# Antibody Fv edits at the surface of a Lactiplantibacillus barstar domain-containing protein

Target, a barstar (barnase inhibitor) domain-containing protein, possibly one domain of it: MKKNTISYVDKVELVSLKERLNDLNYFVVTIPGKKICTFRQYLNFMGKKFKMPDYAGFAAYSDWMTDLSWIPNQKIAVIINEYGRFMNKKPKLKSLIMDSFEDDILPFWEKDVVQFMVGGKPRIFEVYIVK

Starting antibody Fv, heavy and light variable domains: VH: EVQLVESGGGLVQPGGSLRLSCAASGFTSSNDYIHWVRQSPGKGLEWVARIDLNNGKTRYADSVKGRFTISADTSKNTAYLQMNSLRAEDTAIYYCSRTGGRGNGFFAYWGQGTLVTVSS VL: DIQMTQSPILLSASVGDRVTITCRASQDILDQLAWYQQRTNGSPRLLIYSASNLQSGVPSRFSGSRSGTDFTLTISSLQPEDEADYYCQQYFTVVSTFGAGTKVEIK

## The site

The site was largely helical. It combined the target's acidic Asp54, Asp63, Asp67 and Asp104, a hydrophobic patch of Phe39, Phe58 and Leu96, and a stretch from Phe116 to Val118. At the start, the heavy chain addressed Asp63, Asp67 and that stretch, while the light chain covered the patch. Residues are numbered sequentially along each chain. All structures and binding effects described here were inferred by computation, not observed in experiments.

## The acidic face and the hydrophobic patch

Trial 1 combined heavy-chain Lys57Asn + Arg102Tyr with light-chain Ser96Thr and came out behind the starting design in the prediction. Lys57 in CDR-H2 had hydrogen-bonded to the target's Thr66 and Asp63 backbone, Arg102 in CDR-H3 had paired with target Asp67, and Ser96 had lacked a lasting contact. The variant could not be placed reliably on the target, and no single edit could be blamed.

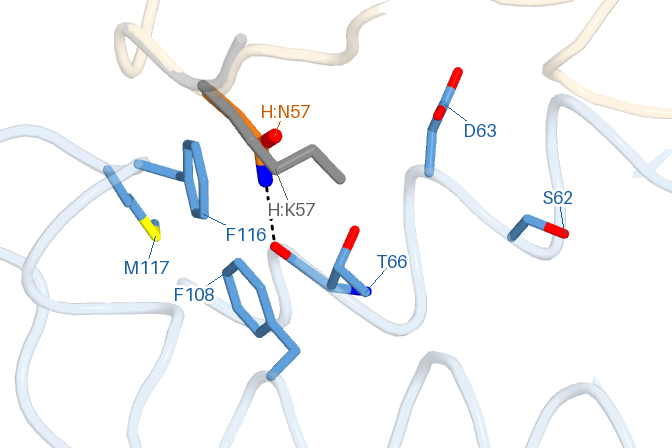
Heavy-chain Lys57Asn near target Asp63, Thr66 and Phe108, with the old side chain gray, the new one orange and target residues blue. Dashes in these pictures mark polar contacts in a single prediction; the discussion ignores those that don't recur across predictions.

In trial 2, light-chain Phe92Trp was predicted to be harmful. Like phenylalanine, tryptophan at this CDR-L3 position lay against the target's Phe39, Phe58 and Leu96 and kept a backbone hydrogen bond with Ala59. However, neighboring light-chain Thr93 lost contact with target Phe58, suggesting that the larger ring fitted the patch less comfortably.

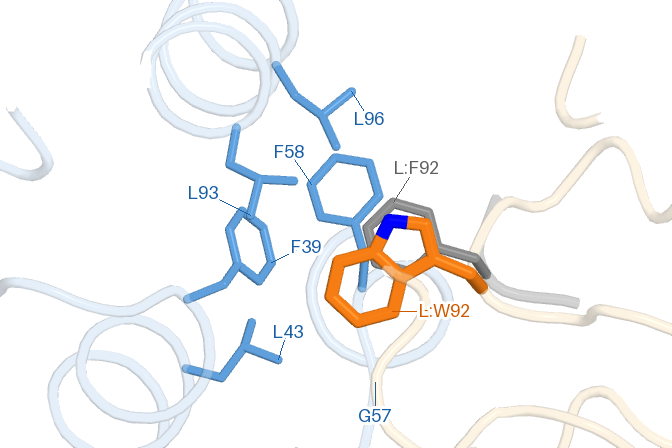
Light-chain Phe92Trp among target Phe39, Phe58 and Leu96.

Heavy-chain Arg102Phe, in trial 3, gave a poorer predicted binder. Arginine had rested against the target's Trp64 and formed a salt bridge with Asp67, whereas phenylalanine found no persistent partner. The ring apparently offered nothing in return for those contacts.

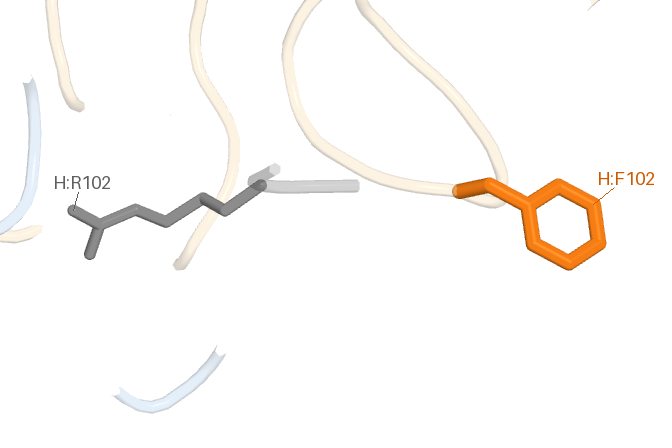
Heavy-chain Arg102Phe, with the old binder laid onto the new pose and no target residue close enough to be drawn.

Trial 4, heavy-chain Asn55His, was predicted to be harmless but no real help. Histidine kept this CDR-H2 position against the target's Met117 but lost the backbone hydrogen bond with Val118. New salt bridges from heavy-chain Lys57 and Arg102 to target Asp63 may have offset the loss. The starting design remained the current lead.

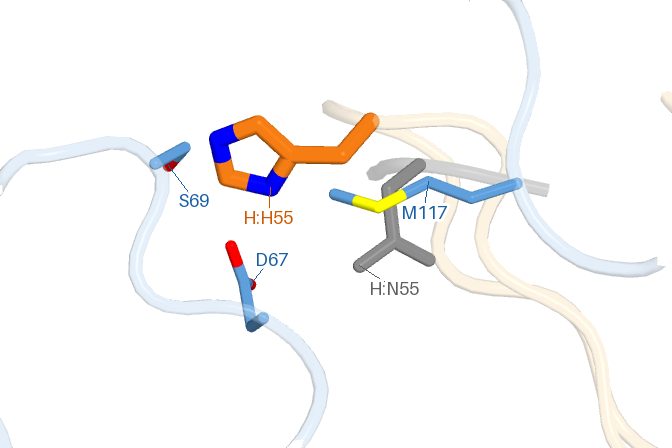
Heavy-chain Asn55His near target Asp67, Ser69 and Met117.

Heavy-chain Gly105Arg brought a predicted gain in trial 5 and became the current lead. Glycine in CDR-H3 had made no sustained contact, but arginine reached across the target's Ala60 and formed a salt bridge with Asp63. A long, positive side chain plausibly suited this acidic surface. Elsewhere, light-chain Phe92 gained a backbone hydrogen bond with target Phe58, while light-chain Thr93 lost touch with that residue.

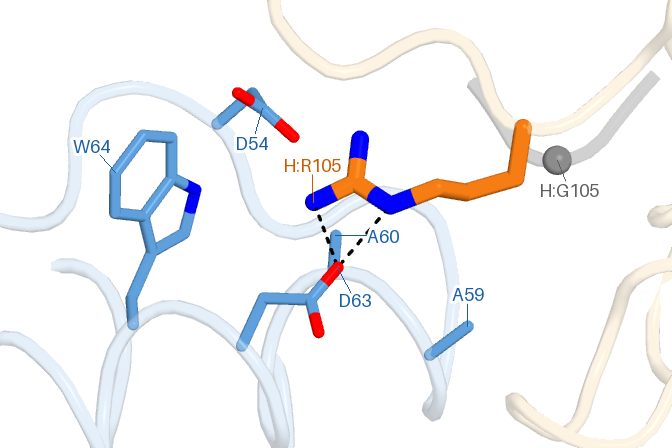
Heavy-chain Gly105Arg near target Asp54, Ala60 and Asp63.

With light-chain Phe92Leu, trial 6 scored below the current lead. Leucine retained the backbone hydrogen bonds and the contacts with the target's Phe39 and Phe58, but no longer reached Leu96, which light-chain Thr93 touched instead. Together with the tryptophan result, this suggested that phenylalanine best matched the patch in size and shape.

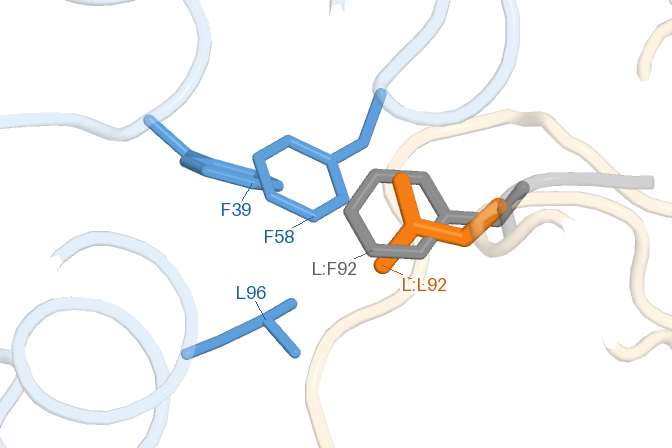
Light-chain Phe92Leu beside target Phe39, Phe58 and Leu96.

## The heavy-chain loops around target Asp63

Trial 7, heavy-chain Tyr33Phe + Lys57Asn + Arg102Leu, came out ahead in the prediction, and all three edits entered the current lead. Position 33 in CDR-H1 traded a hydrogen bond to the target's Asp63 for close contact with Asp63 and Trp64. Asn57 kept only a hydrogen bond to the backbone of target Thr66, giving up lysine's wider reach. Arg102 had by then been touching only target Trp64, and leucine lay against Asp54 instead. Heavy-chain Tyr60 also met target Phe116.

Closer packing may have outweighed the lost polar contacts, but credit could not be divided among the edits. Lys57Asn had also been part of the predicted loss in trial 1, with different companions.

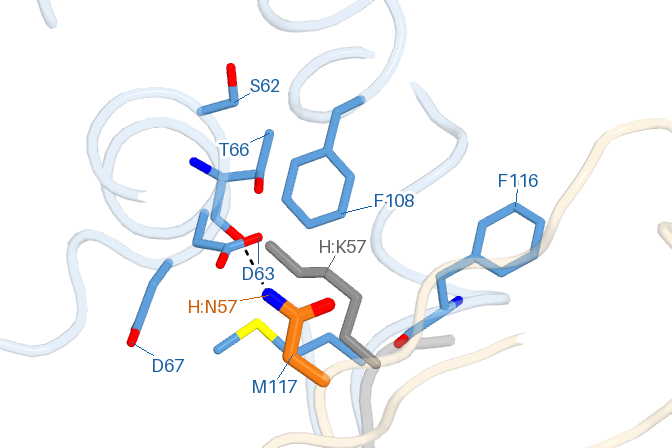
Heavy-chain Lys57Asn near target Asp63, Thr66 and Asp67.

In trial 8, heavy-chain Gly56Glu + Asn57Lys with light-chain Asp31Pro produced a large predicted loss. Gly56 had grazed the target's Phe116 to Val118 stretch, and glutamate now lay against Val118. Lys57 regained its earlier contacts, while Pro31 lost aspartate's slight contact with target Arg40. In the heavy chain, Phe33 left target Trp64, Arg59 lost its salt bridge to Asp63, and Arg105 left Ala59. Adding negative charge near an acidic surface, or proline within a loop, could each have been costly, but neither was tested alone.

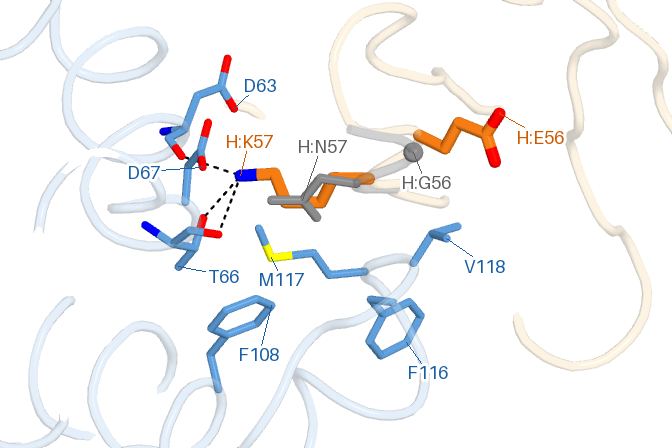
Heavy-chain Gly56Glu + Asn57Lys near target Thr66, Phe116, Met117 and Val118.

Heavy-chain Phe33Arg was predicted to be harmful in trial 9. Arginine formed a salt bridge with the target's Asp63 but gave up the ring's packing against Asp63 and Trp64. Heavy-chain Arg59 lost its own bridge to Asp63, and Arg105 shifted from target Ala59 toward Asp54, while heavy-chain Leu102 picked up Trp64. Another positive charge may simply have competed for an aspartate that was already well served.

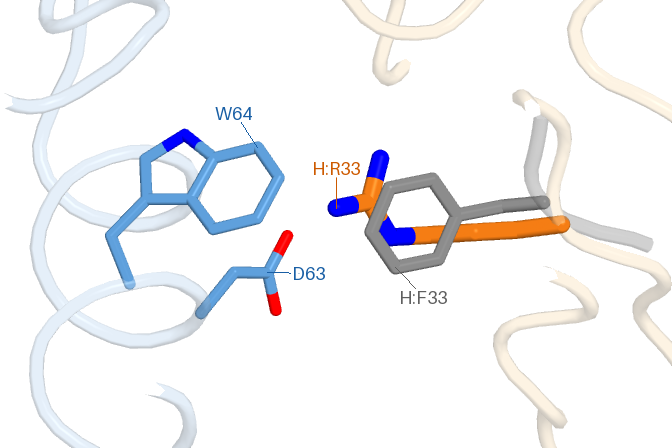
Heavy-chain Phe33Arg beside target Asp63 and Trp64.

Trial 10, heavy-chain Arg105Asp, scored far below the current lead. The salt bridge with the target's Asp63 gave way to two negative charges in close proximity, and the contacts with Ala59 and Ala60 vanished. Heavy-chain Phe33 also lost target Trp64. Repulsion was a likely cause, consistent with the earlier predicted gain from arginine here.

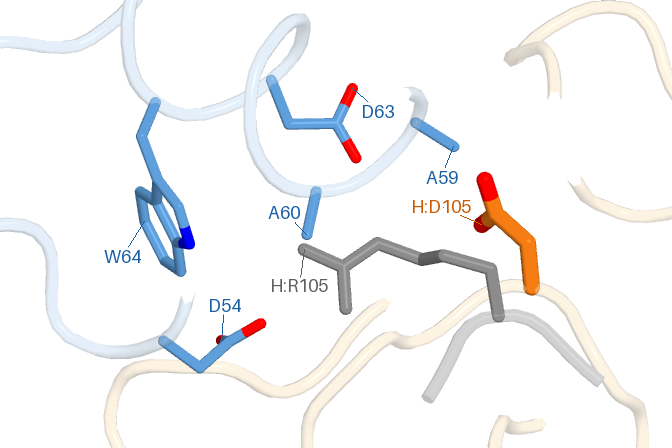
Heavy-chain Arg105Asp near target Asp54, Ala60 and Asp63.

## The light-chain loops

Light-chain Val94Arg, in trial 11, made a much poorer predicted binder. Valine in CDR-L3 had sat against the target's Ala59, and with arginine no dependable arrangement of the complex emerged. There may have been too little room for a long, charged side chain, although this could not be checked against contacts.

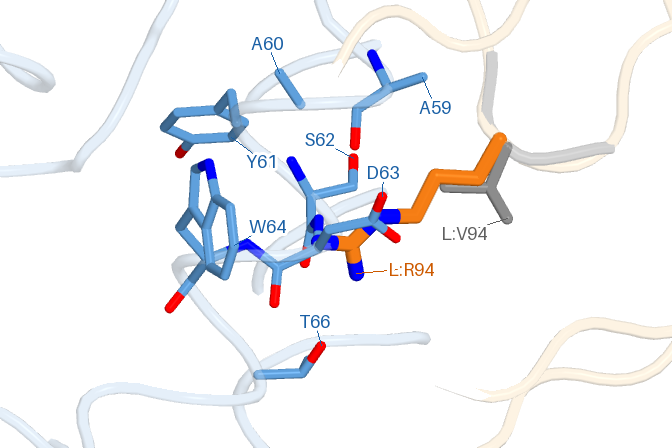
Light-chain Val94Arg near target Ala59, Ser62 and Asp63, with the variant laid onto the earlier design's pose.

In trial 12, light-chain Asp31Tyr came out far behind in the prediction. Aspartate in CDR-L1 had only brushed the target's Arg40, and tyrosine made no stable contact. Across the interface, heavy-chain Asn55 lost target Met117 and Asn57 lost its bond to the Thr66 backbone, while heavy-chain Lys65 met target Phe116. A negative charge near Arg40 may have helped orient the Fv, which would also fit trial 8, but so light a contact did not fully explain the size of the loss.

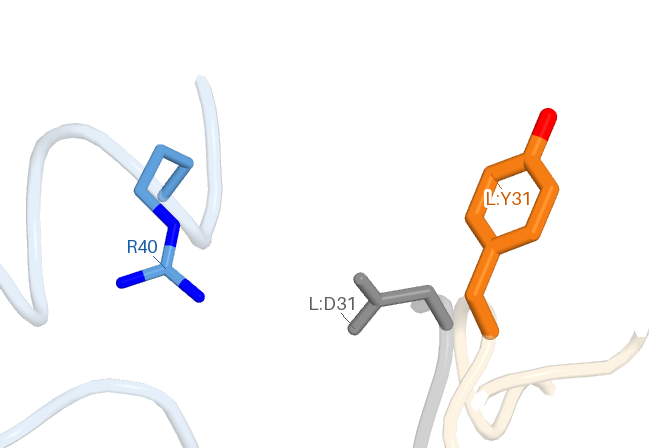
Light-chain Asp31Tyr near target Arg40.

## CDR-H2 and CDR-H3

Trial 13, heavy-chain Thr58Leu, scored about level with the current lead and was not kept. Both residues shared a backbone hydrogen bond with the target's Phe116. Leucine replaced threonine's side-chain bond to that backbone with nonpolar contact, apparently an even exchange. Heavy-chain Arg105 also gained a salt bridge with target Asp54.

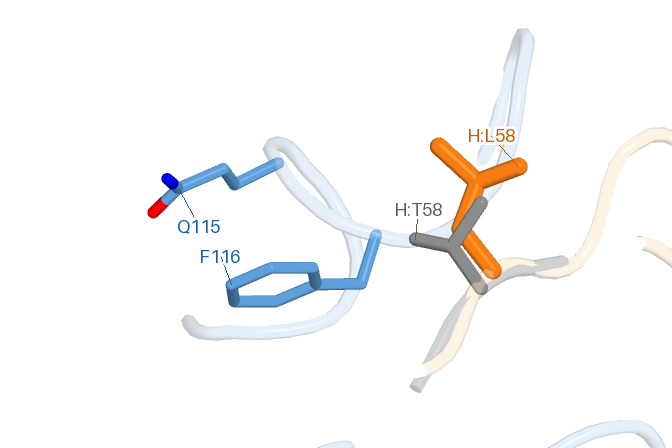
Heavy-chain Thr58Leu beside target Gln115 and Phe116.

Heavy-chain Gly100Asn was predicted to be helpful in trial 14 and joined the current lead. Neither residue held any regular contact with the target, but heavy-chain Arg105 gained a salt bridge with target Asp54. Replacing a flexible glycine may have steadied CDR-H3. The same bridge had appeared in trials 9 and 13 without a predicted gain, so it was an incomplete explanation.

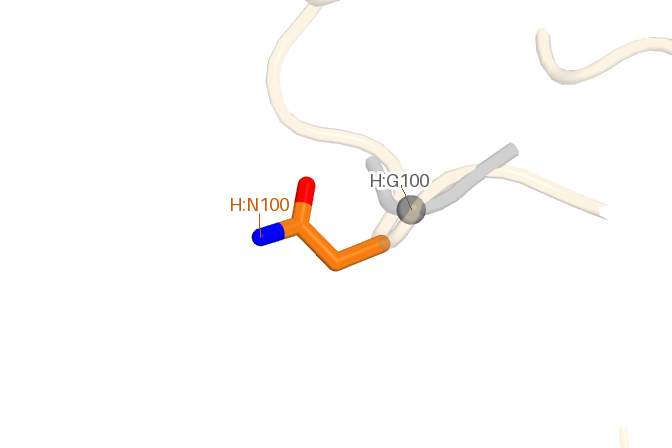
Heavy-chain Gly100Asn, with no target residue close enough to be drawn.

Heavy-chain Arg59Phe led to a large predicted loss in trial 15. Arginine in CDR-H2 had formed salt bridges with the target's Asp63 and Asp104 and hydrogen bonds with Thr66 and the Ser62 backbone. Phenylalanine could supply none of these. Heavy-chain Asn55, Thr58 and Tyr60 also lost contacts with target Val118 or Phe116, suggesting that Arg59 had anchored the loop.

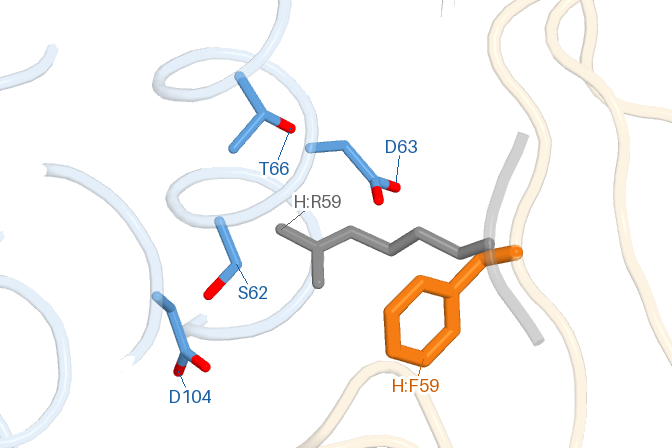
Heavy-chain Arg59Phe near target Ser62, Asp63, Thr66 and Asp104.

## What the target wants from a binder

The best design came from trial 14 and carried heavy-chain Tyr33Phe + Lys57Asn + Gly100Asn + Arg102Leu + Gly105Arg, with the light chain unchanged. It was a far better predicted binder than the start, with a confidently modelled interface.

Final sequence: VH: EVQLVESGGGLVQPGGSLRLSCAASGFTSSNDFIHWVRQSPGKGLEWVARIDLNNGNTRYADSVKGRFTISADTSKNTAYLQMNSLRAEDTAIYYCSRTNGLGNRFFAYWGQGTLVTVSS VL: DIQMTQSPILLSASVGDRVTITCRASQDILDQLAWYQQRTNGSPRLLIYSASNLQSGVPSRFSGSRSGTDFTLTISSLQPEDEADYYCQQYFTVVSTFGAGTKVEIK

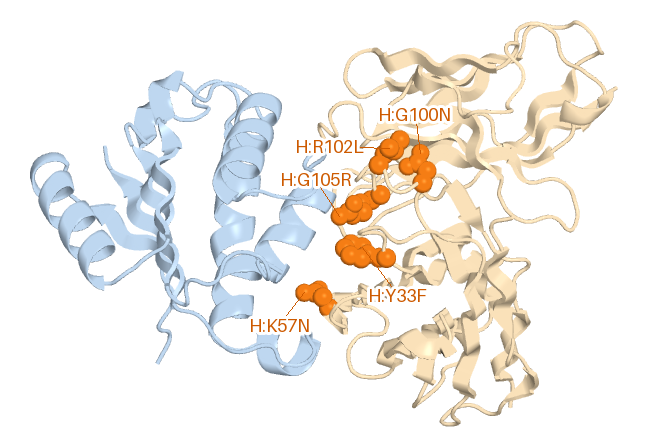
The whole final complex, with the target pale blue, the binder pale orange and side chains that differ from the start as orange spheres.

The predictions favored arginine at heavy-chain 59 and 105, pairing with the target's Asp63 and reaching Asp104 and Asp54 respectively. Heavy-chain Arg50 also paired with Asp63 but was never varied. Heavy-chain 33 did better with phenylalanine against target Trp64 than with another arginine, and asparagine was preferred to glycine at heavy-chain 100. Heavy-chain 55 and 58 tolerated the substitutions tried, while asparagine at 57 and leucine at 102 were supported only in combination with Phe33.

In the light chain, the predictions favored phenylalanine at 92 for the hydrophobic patch, compact valine at 94 against target Ala59, and aspartate at 31, which formed a salt bridge with target Arg40 in the final model. They argued against negative charge at heavy-chain 105, phenylalanine in place of the arginines at heavy-chain 59 or 102, resizing light-chain 92, and bulky replacements at light-chain 31 or 94.